The starting design is a 65-residue minibinder that lies against a putative cobalt ABC transporter ATP-binding protein from bacteria. Every structure and every effect on binding described here is computed rather than measured.

Target sequence: MTDRTAVPILALEQATYRYAGRERGVLHACSIALGGEKVGLIGPNGSGKTTLLQCLIGILQPHAGVLRFKGEIVADKNSLRTMRRHVGFVFQQADDQLFSPTVLEDVAFGPLNLGMTPEEAEAIARSTLASLGLSGYEARVCHRLSGGEKRLVALATVLAMSPELLLLDEPTNDLDPVMRKRIISIVNKLPQGMLIVSHDWDFLSRTVSSCLAMEDGRLTPVPMDVLHSHRHGDTADGDPQRPHLHATRPVNCG

Starting binder: MEFVKKFKDLTEEEFEILVSFLKMRQEKGLAYDEVVEAIKTSKIKDERLKRKLIRYVFLYIFFTE

Backbone model:
């Protein structure tokens, strides 16, 4: 359900962007509004998806167009700082998110930088780890974690700041099937709105309620049934308890 | 650059290089993509190091600006 009268959490309006020294623009009047729903973003590499994410978090400032957080223009240091307290960004590579000796230190990093006391930051970090099934990981060395464990810890570092909106960059890339399934479950359980950039259409079909495509720096809607048709009835899930029964075959459904 | 010391996985050499790019950004008023281009076109030959520097410039801007 979408409420079109609600003010989006984050919106980019008619954004145009060109990298320095390049003749071609990368974004061409892109508009996107993000609220409480989970939105997918697909498109070929080099189409502008990373640039769009970087404009949304205010790292790149578009040459034309406007970034808004809860209706207010984001253009200066104070408005950027306000927005970044509520919008979380999860890197494609978990190693890019983790830079402290221990898991606890990495997860507490954001809360400390938001101004929490060490005691508050540690408590939130432990609570966040527990919510992701990572109780007991606090003293582990981040460098020694598996790739999947690093992904969960990277997500914890962002969730510990209590964001209202998440920007996820290729969250299932290079994950084994067990961890991929775990990420799907976590994303579906999280209440935050999201923009999820992914080439994994099956993952998107299981997690998002709408989808956009980026092609040559332009955004267009993608019907969800296009994502479902690419699932091809994914046979990797052999769960015998899959409920294929839908309501009410009227007479002889057992 | 007290904040940069929070990136605990930097060697001393990497720290000094990162600080030099952040100072260049501040002194010349460079946007993020301009600093990224400066890193990419620098005489640094280690591509892994270049990616690391670009990432930490991103994080520095995100948390301090």
């Amino acid at each position: 359900m979408t409420d079109r009268t609600a003010v989006p959490i984050l919106a980019l309006e008619q954004a145009t962007y060109r990298y320095a020294g390049r003749e071609r623009g990368v974004l061409h009047a892109c508009s996107i509004a993000l609220g409480g729903e989970k939105v997918g973003l697909i498109g070929p590499n080099g189409s502008g998806k990373t640039t769009l994410l970087q404009c949304l978090i205010g790292i790149l400032q578009p040459h034309a167009g406007v970034l808004r957080f809860k209706g207010e223009i984001v253009a200066d240091k104070n408005s950027l700082r306000t927005m970044r307290r509520h919008v979380g960004f999860v890197f494609q590579q978990a190693d890019d998110q983790l830079f402290s000796p221990t898991v606890l230190e990495d997860v507490a990093f954001g809360p400390l930088n938001l101004g929490m006391t060490p005691e508050e930051a540690e408590a939130i970090a432990r609570s966040t780890l527990a919510s992701l099934g990572l109780s007991g990981y606090e003293a582990r060395v981040c460098h020694r974690l598996s790739g999947g464990e690093k992904r969960l810890v990277a997500l914890a570092t962002v969730l510990a700041m209590s964001p209202e909106l998440l920007l996820l960059d290729e969250p299932t890339n290079d994950l084994d099937p067990v961890m991929r399934k775990r990420i799907i479950s976590i994303v579906n359980k999280l209440p935050q709105g999201m923009l999820i950039v992914s080439h994994d259409w099956d993952f998107l079909s299981r997690t998002v309620s709408s989808c956009l495509a980026m092609e040559d720096g332009r955004l267009t809607p993608v019907p969800m049934d296009v994502l479902h048709s690419h699932r091809h009835g994914d046979t990797a899930d052999g769960d015998p308890q899959r409920p294929h029964l839908h309501a009410t075959r009227p007479v002889n459904c057992g | 650059m007290e904040f940069v010391k929070k990136f605990k996985d930097l060697t001393e050499e990497e720290f000094e290089i990162l600080v030099s790019f952040l100072k260049m950004r501040q002194e010349k008023g460079l946007a993020y993509d301009e600093v990224v281009e400066a890193i990419k076109t620098s005489k640094i030959k280690d591509e892994r190091l270049k990616r690391k520097l670009i990432r930490y410039v991103f994080l520095y801007i995100f948390f301090t600006e």

The binder's fourth helix sets Phe58, Leu59, Ile61, Phe62 and Phe63 against a largely hydrophobic target surface that includes Ile57, Ile59, Phe89, Phe91, Phe99 and Phe109. Its first helix and the following loop cover target Phe99, Pro101, Phe109 and Asn113, while its third helix reaches target Tyr17, Tyr19 and Ala20. Each variant is built on the best design so far, the incumbent, and compared with it. All swaps are in the binder.

The first variant changes Phe7 to Met and is predicted to bind more weakly. From the loop, phenylalanine rests against target Phe99, which methionine only grazes, and binder Lys6 loses its hydrogen bond to target Asn113. A flexible chain seems a poor substitute for ring-to-ring packing.

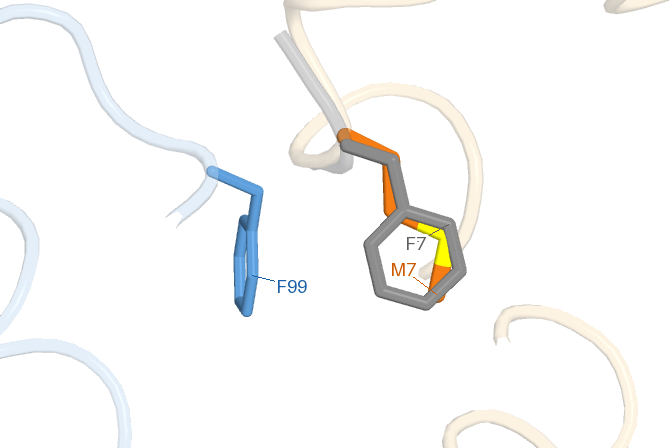
Phe7 to Met beside target Phe99, with the old side chain gray, the new one orange and the target blue. Here and below, any dashes link polar atoms that lie close in one sampled model; the text counts only contacts that most of the models share.

With Phe62 to Leu, predicted affinity falls. Both side chains reach from the fourth helix to target Ile57 and Arg84, so the partners alone do not explain the loss. The smaller leucine may bury less surface.

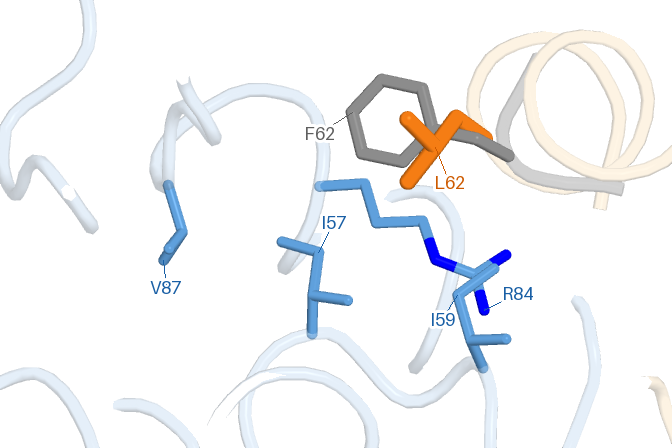
Phe62 to Leu among target Ile57, Ile59, Arg84 and Val87.

Swapping Phe7 to Tyr is expected to hurt. Tyrosine keeps no lasting contact with the target, and nearby binder residues lose contacts with target Phe99, Phe109 and Asn113. The added hydroxyl apparently shifts the fit, and new hydrogen bonds from binder Asp33 to target Tyr19 and Gln54 do not compensate.

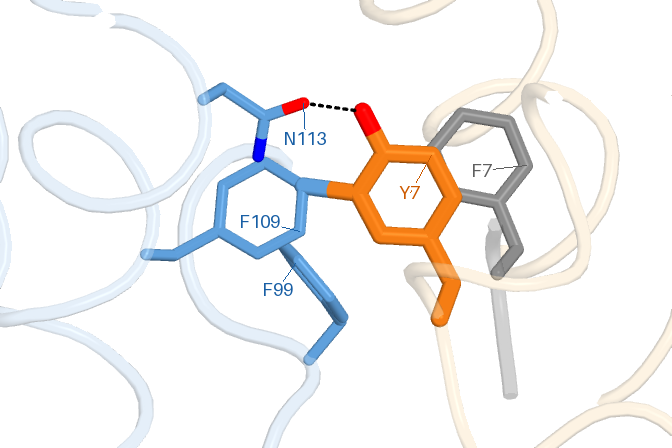
Phe7 to Tyr near target Phe99, Phe109 and Asn113, with the old binder overlaid on the new pose.

Combining Asp33 to Ser with Glu34 to Met is predicted to weaken binding greatly. In the incumbent's third helix, Asp33 hydrogen-bonds to target Tyr17 and the backbone of Ala20, while Glu34 leans on that alanine. The variant cannot be placed reliably on the target. Losing the aspartate's anchorage is a plausible cause, but the swaps cannot be separated.

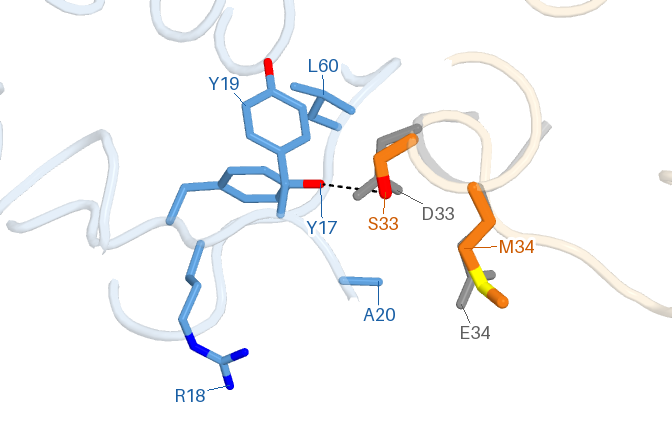
Asp33 to Ser and Glu34 to Met, with target Tyr17, Tyr19, Ala20 and Leu60.

A variant carrying Phe3 to Ile and Arg55 to Phe is predicted to bind more weakly. In the first helix, Ile3 keeps target Phe109 but leaves Asn113. In the fourth, Phe55 trades a salt bridge with target Asp96 for wider packing on target Phe91, Gln97 and Phe99. Binder Lys6 and Asp9 also lose contacts, and either swap could be responsible.

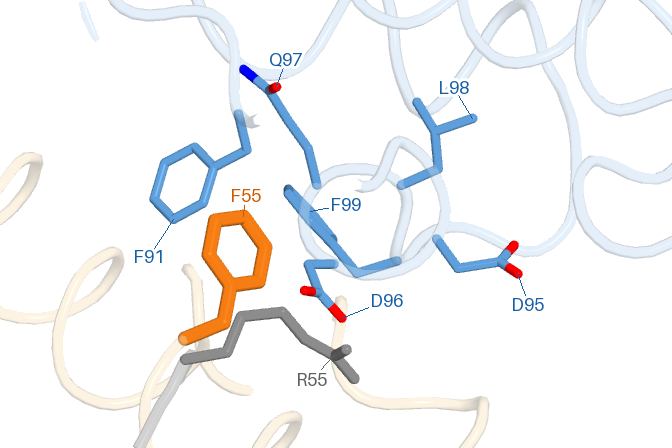
Arg55 to Phe facing target Phe91, Asp96, Gln97 and Phe99.

Predicted affinity falls sharply with Lys6 to Glu. The lysine lies along target Phe109 and hydrogen-bonds to Asn113, whereas glutamate gives up both and merely brushes target Phe99. This first-helix site may need a hydrogen-bond donor, or may tolerate negative charge poorly.

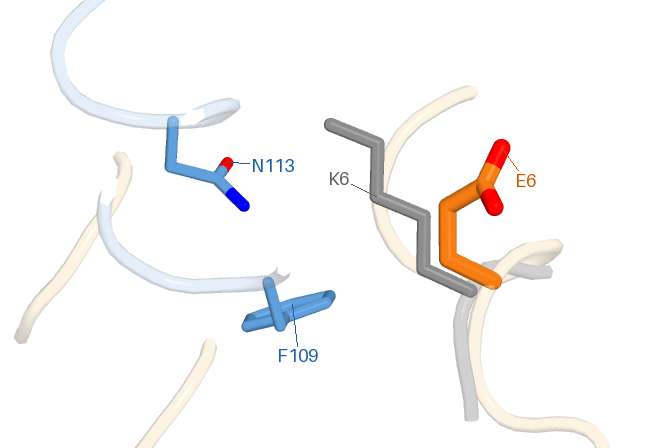
Lys6 to Glu beside target Phe109 and Asn113.

Together, Asp33 to Glu and Arg55 to Phe are expected to hurt badly. The longer acid hydrogen-bonds to target Gln54 instead of Tyr17 and Ala20, and Phe55 again exchanges a salt bridge for packing. Binder Phe7 and Asp9 also come off target Phe99. The extra methylene may misplace the carboxylate, though its share of the loss is unknown.

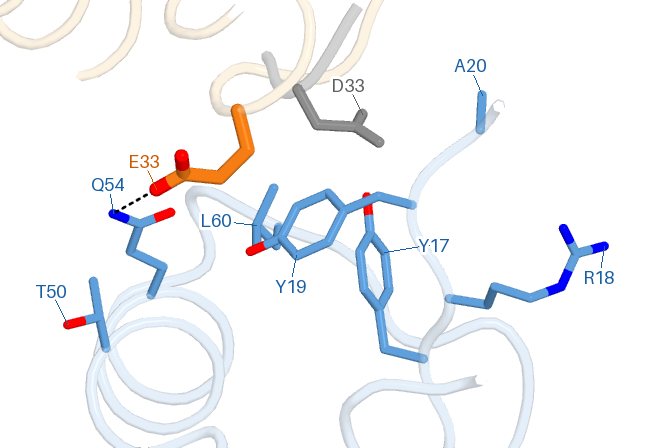
Asp33 to Glu among target Tyr17, Tyr19, Ala20, Gln54 and Leu60.

Changing Lys8 to Pro is predicted to weaken binding. Lysine packs against target Pro101, which the new residue scarcely reaches. Proline also restricts the backbone, which may not suit this loop.

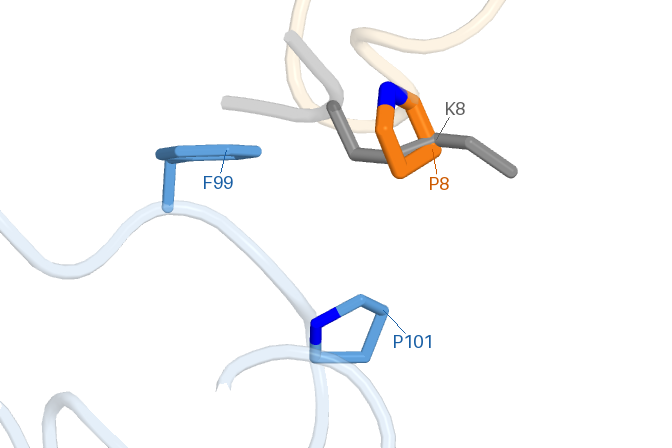
Lys8 to Pro near target Phe99 and Pro101.

With Lys52 to Arg, predicted affinity rises, and the variant becomes the incumbent. Neither residue at this fourth-helix position touches the target consistently, so the contacts offer no explanation.

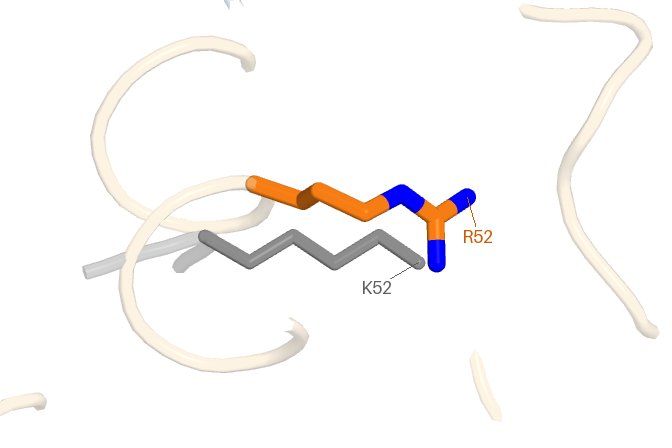
Lys52 to Arg, with no target residue close enough to be drawn.

The next variant pairs Lys6 to Gln with Leu22 to Ile and is predicted to bind more tightly, so both swaps are kept. Glutamine preserves the packing on target Phe109 and the hydrogen bond to Asn113 without carrying a charge, and binder Lys8 settles against target Pro101. Position 22, in the second helix, has no stable target contact before or after. This comparison alone cannot assign the credit.

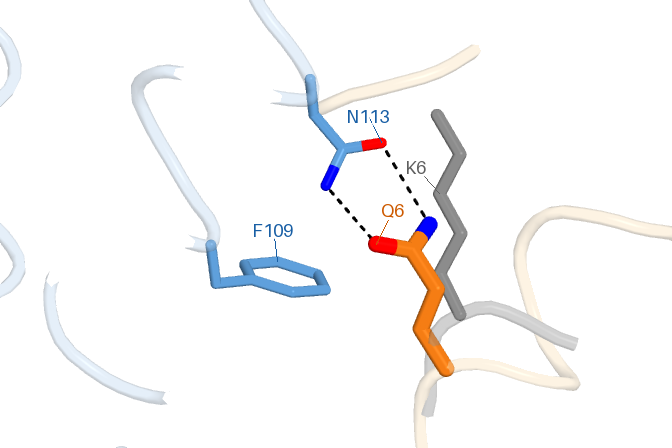
Lys6 to Gln beside target Phe109 and Asn113.

Predicted affinity falls when Lys8 to Ile is combined with Tyr56 to Met. Ile8 packs on target Phe99 and Phe109, giving up Pro101 and the salt bridge that the incumbent's lysine makes with target Glu105. Met56, like the tyrosine, touches target Phe99. Binder Phe7 moves to other partners and Gln6 loses its hold, suggesting a costly rearrangement around the loop.

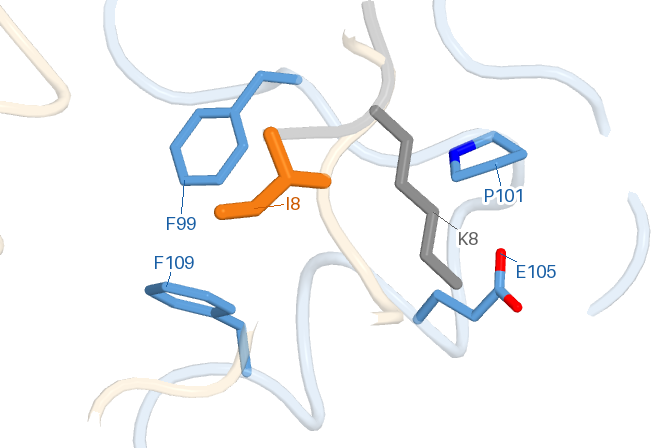
Lys8 to Ile among target Phe99, Pro101, Glu105 and Phe109.

Reverting Gln6 to Lys is predicted to weaken binding. Because Ile22 stays, this isolates a preference for glutamine. Both side chains contact target Phe109 and Asn113, so the reason is not evident, though a neutral amide may be easier to bury partly than a charged amine.

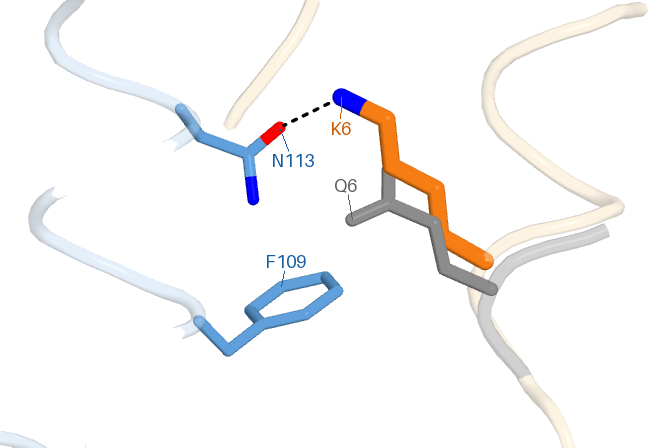
Gln6 to Lys beside target Phe109 and Asn113.

The swap of Phe7 to Ile is expected to hurt. The incumbent's ring lies against both target Phe99 and Phe109, while isoleucine holds neither. As with methionine, hydrophobicity seems insufficient without the ring's shape.

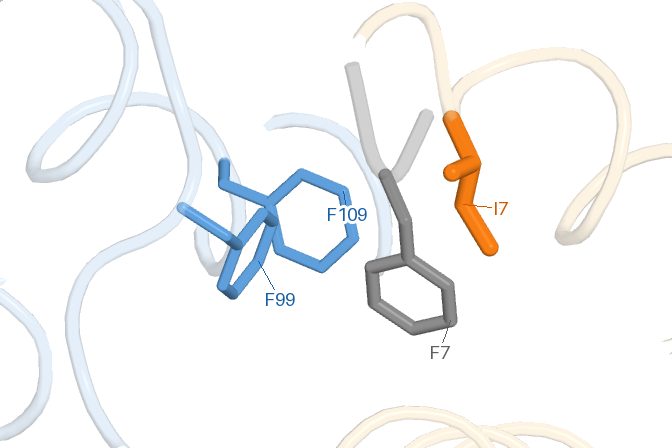
Phe7 to Ile next to target Phe99 and Phe109.

With Gln6 to Lys and Phe62 to Tyr together, the design is predicted to bind far more weakly. Lys6 keeps the glutamine's partners, and Tyr62 packs on target Ile57 and Arg84 while hydrogen-bonding to the backbone of Val87. The loss exceeds that from Lys6 alone, which implicates the tyrosine. Its new bond may not repay the cost of stripping water from the hydroxyl.

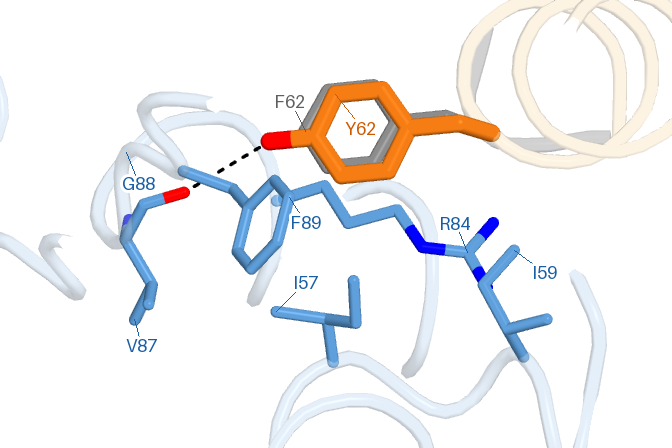
Phe62 to Tyr among target Ile57, Arg84, Val87 and Phe89.

Changing Glu65 to Tyr lowers predicted affinity. Either residue at the binder's C-terminus only skims target Lys77, Leu80, Arg81 and Arg84, so direct contacts say little. The acid may benefit from longer-range attraction to this basic patch.

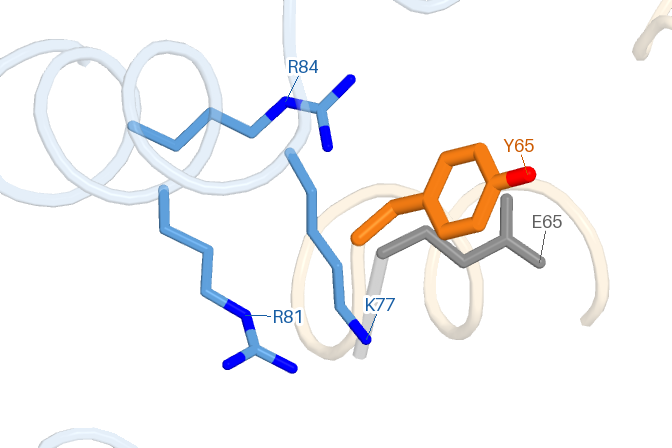
Glu65 to Tyr near target Lys77, Arg81 and Arg84.

A variant with Phe58 to Ile is predicted to bind more weakly. The ring spans target Ile57, Ile59, Phe89 and Phe91, but isoleucine reaches only Ile59 and Phe91, probably leaving this hydrophobic site underfilled.

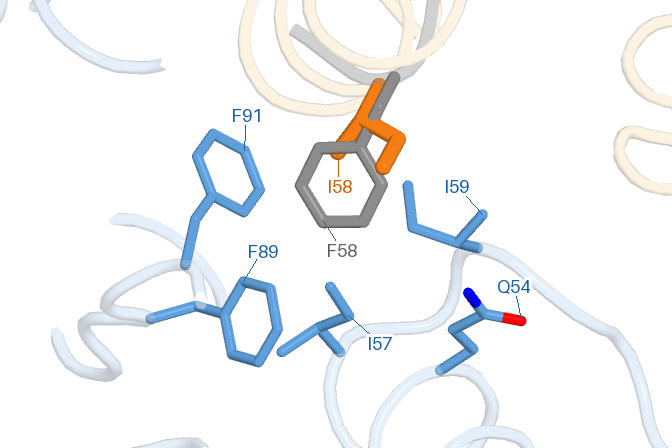
Phe58 to Ile among target Ile57, Ile59, Phe89 and Phe91.

Pairing Asp33 to Glu with Glu65 to Arg makes predicted affinity fall steeply. Glu33 retains the hydrogen bond to target Tyr17 but loses the Ala20 backbone and the packing on Leu60. Arg65 brings a positive charge close to target Lys77 and Arg84, with hardly any contact. A poorer fit and charge repulsion could both contribute.

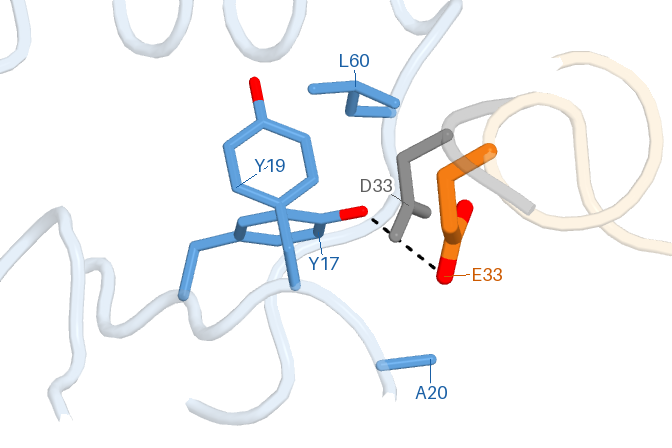
Asp33 to Glu with target Tyr17, Tyr19, Ala20 and Leu60.

Swapping Arg55 to Tyr is predicted to strengthen binding, and the change is kept. Tyrosine packs against target Phe91 and Gln97 and gives up the salt bridge to Asp96. That aspartate instead pairs with binder Arg48 and gains packing from Arg51. The helix thus seems to acquire aromatic packing while still satisfying the target's charge, outweighing losses elsewhere such as the bond from binder Asp33 to target Ala20.

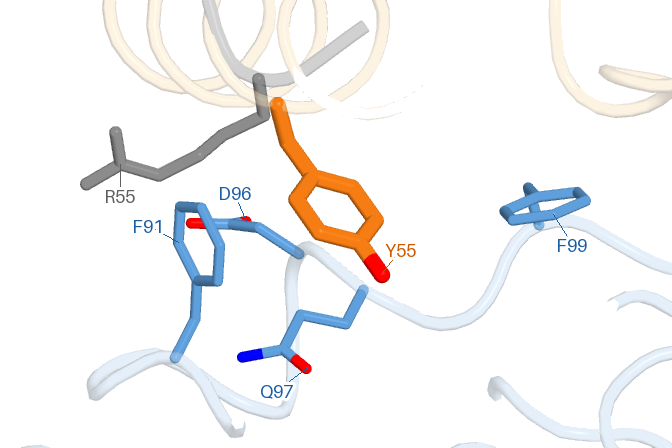
Arg55 to Tyr facing target Phe91, Asp96, Gln97 and Phe99.

This variant is the best overall. It carries Lys6 to Gln, Leu22 to Ile, Lys52 to Arg and Arg55 to Tyr, has a confidently modelled interface, and is predicted to bind far more tightly than the starting design.

Final binder: MEFVKQFKDLTEEEFEILVSFIKMRQEKGLAYDEVVEAIKTSKIKDERLKRRLIYYVFLYIFFTE

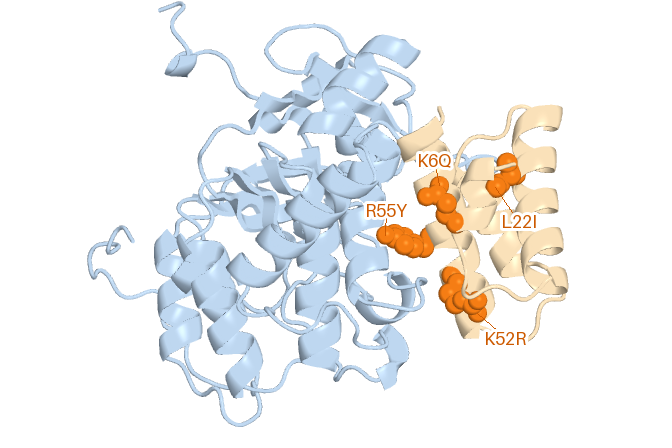
The whole final complex, with the target pale blue, the binder pale orange and the side chains that differ from the start as orange spheres.

For this target, the predictions favor phenylalanine at binder position 7, against target Phe99 and Phe109, and at positions 58 and 62, on the surface around target Ile57. Aliphatic replacements fare worse at each, as does tyrosine at 7 and probably at 62. Binder Phe3, Tyr56, Leu59, Ile61 and Phe63 extend the packing, although none is tested alone. Position 55 favors tyrosine over arginine, with binder Arg48 and Arg51 available to pair with target Asp96, and position 52 favors arginine for reasons the contacts do not reveal.

Around this core, the predictions favor a neutral amide at binder position 6 for target Asn113, lysine at 8 for target Pro101 and Glu105, and an acid at 65 near the basic patch. They also point to a short acid at 33 for target Tyr17, though that evidence comes only from paired swaps. The changes to avoid are glutamate at 6, proline at 8, and giving up the phenyl rings that meet the target's hydrophobic surface.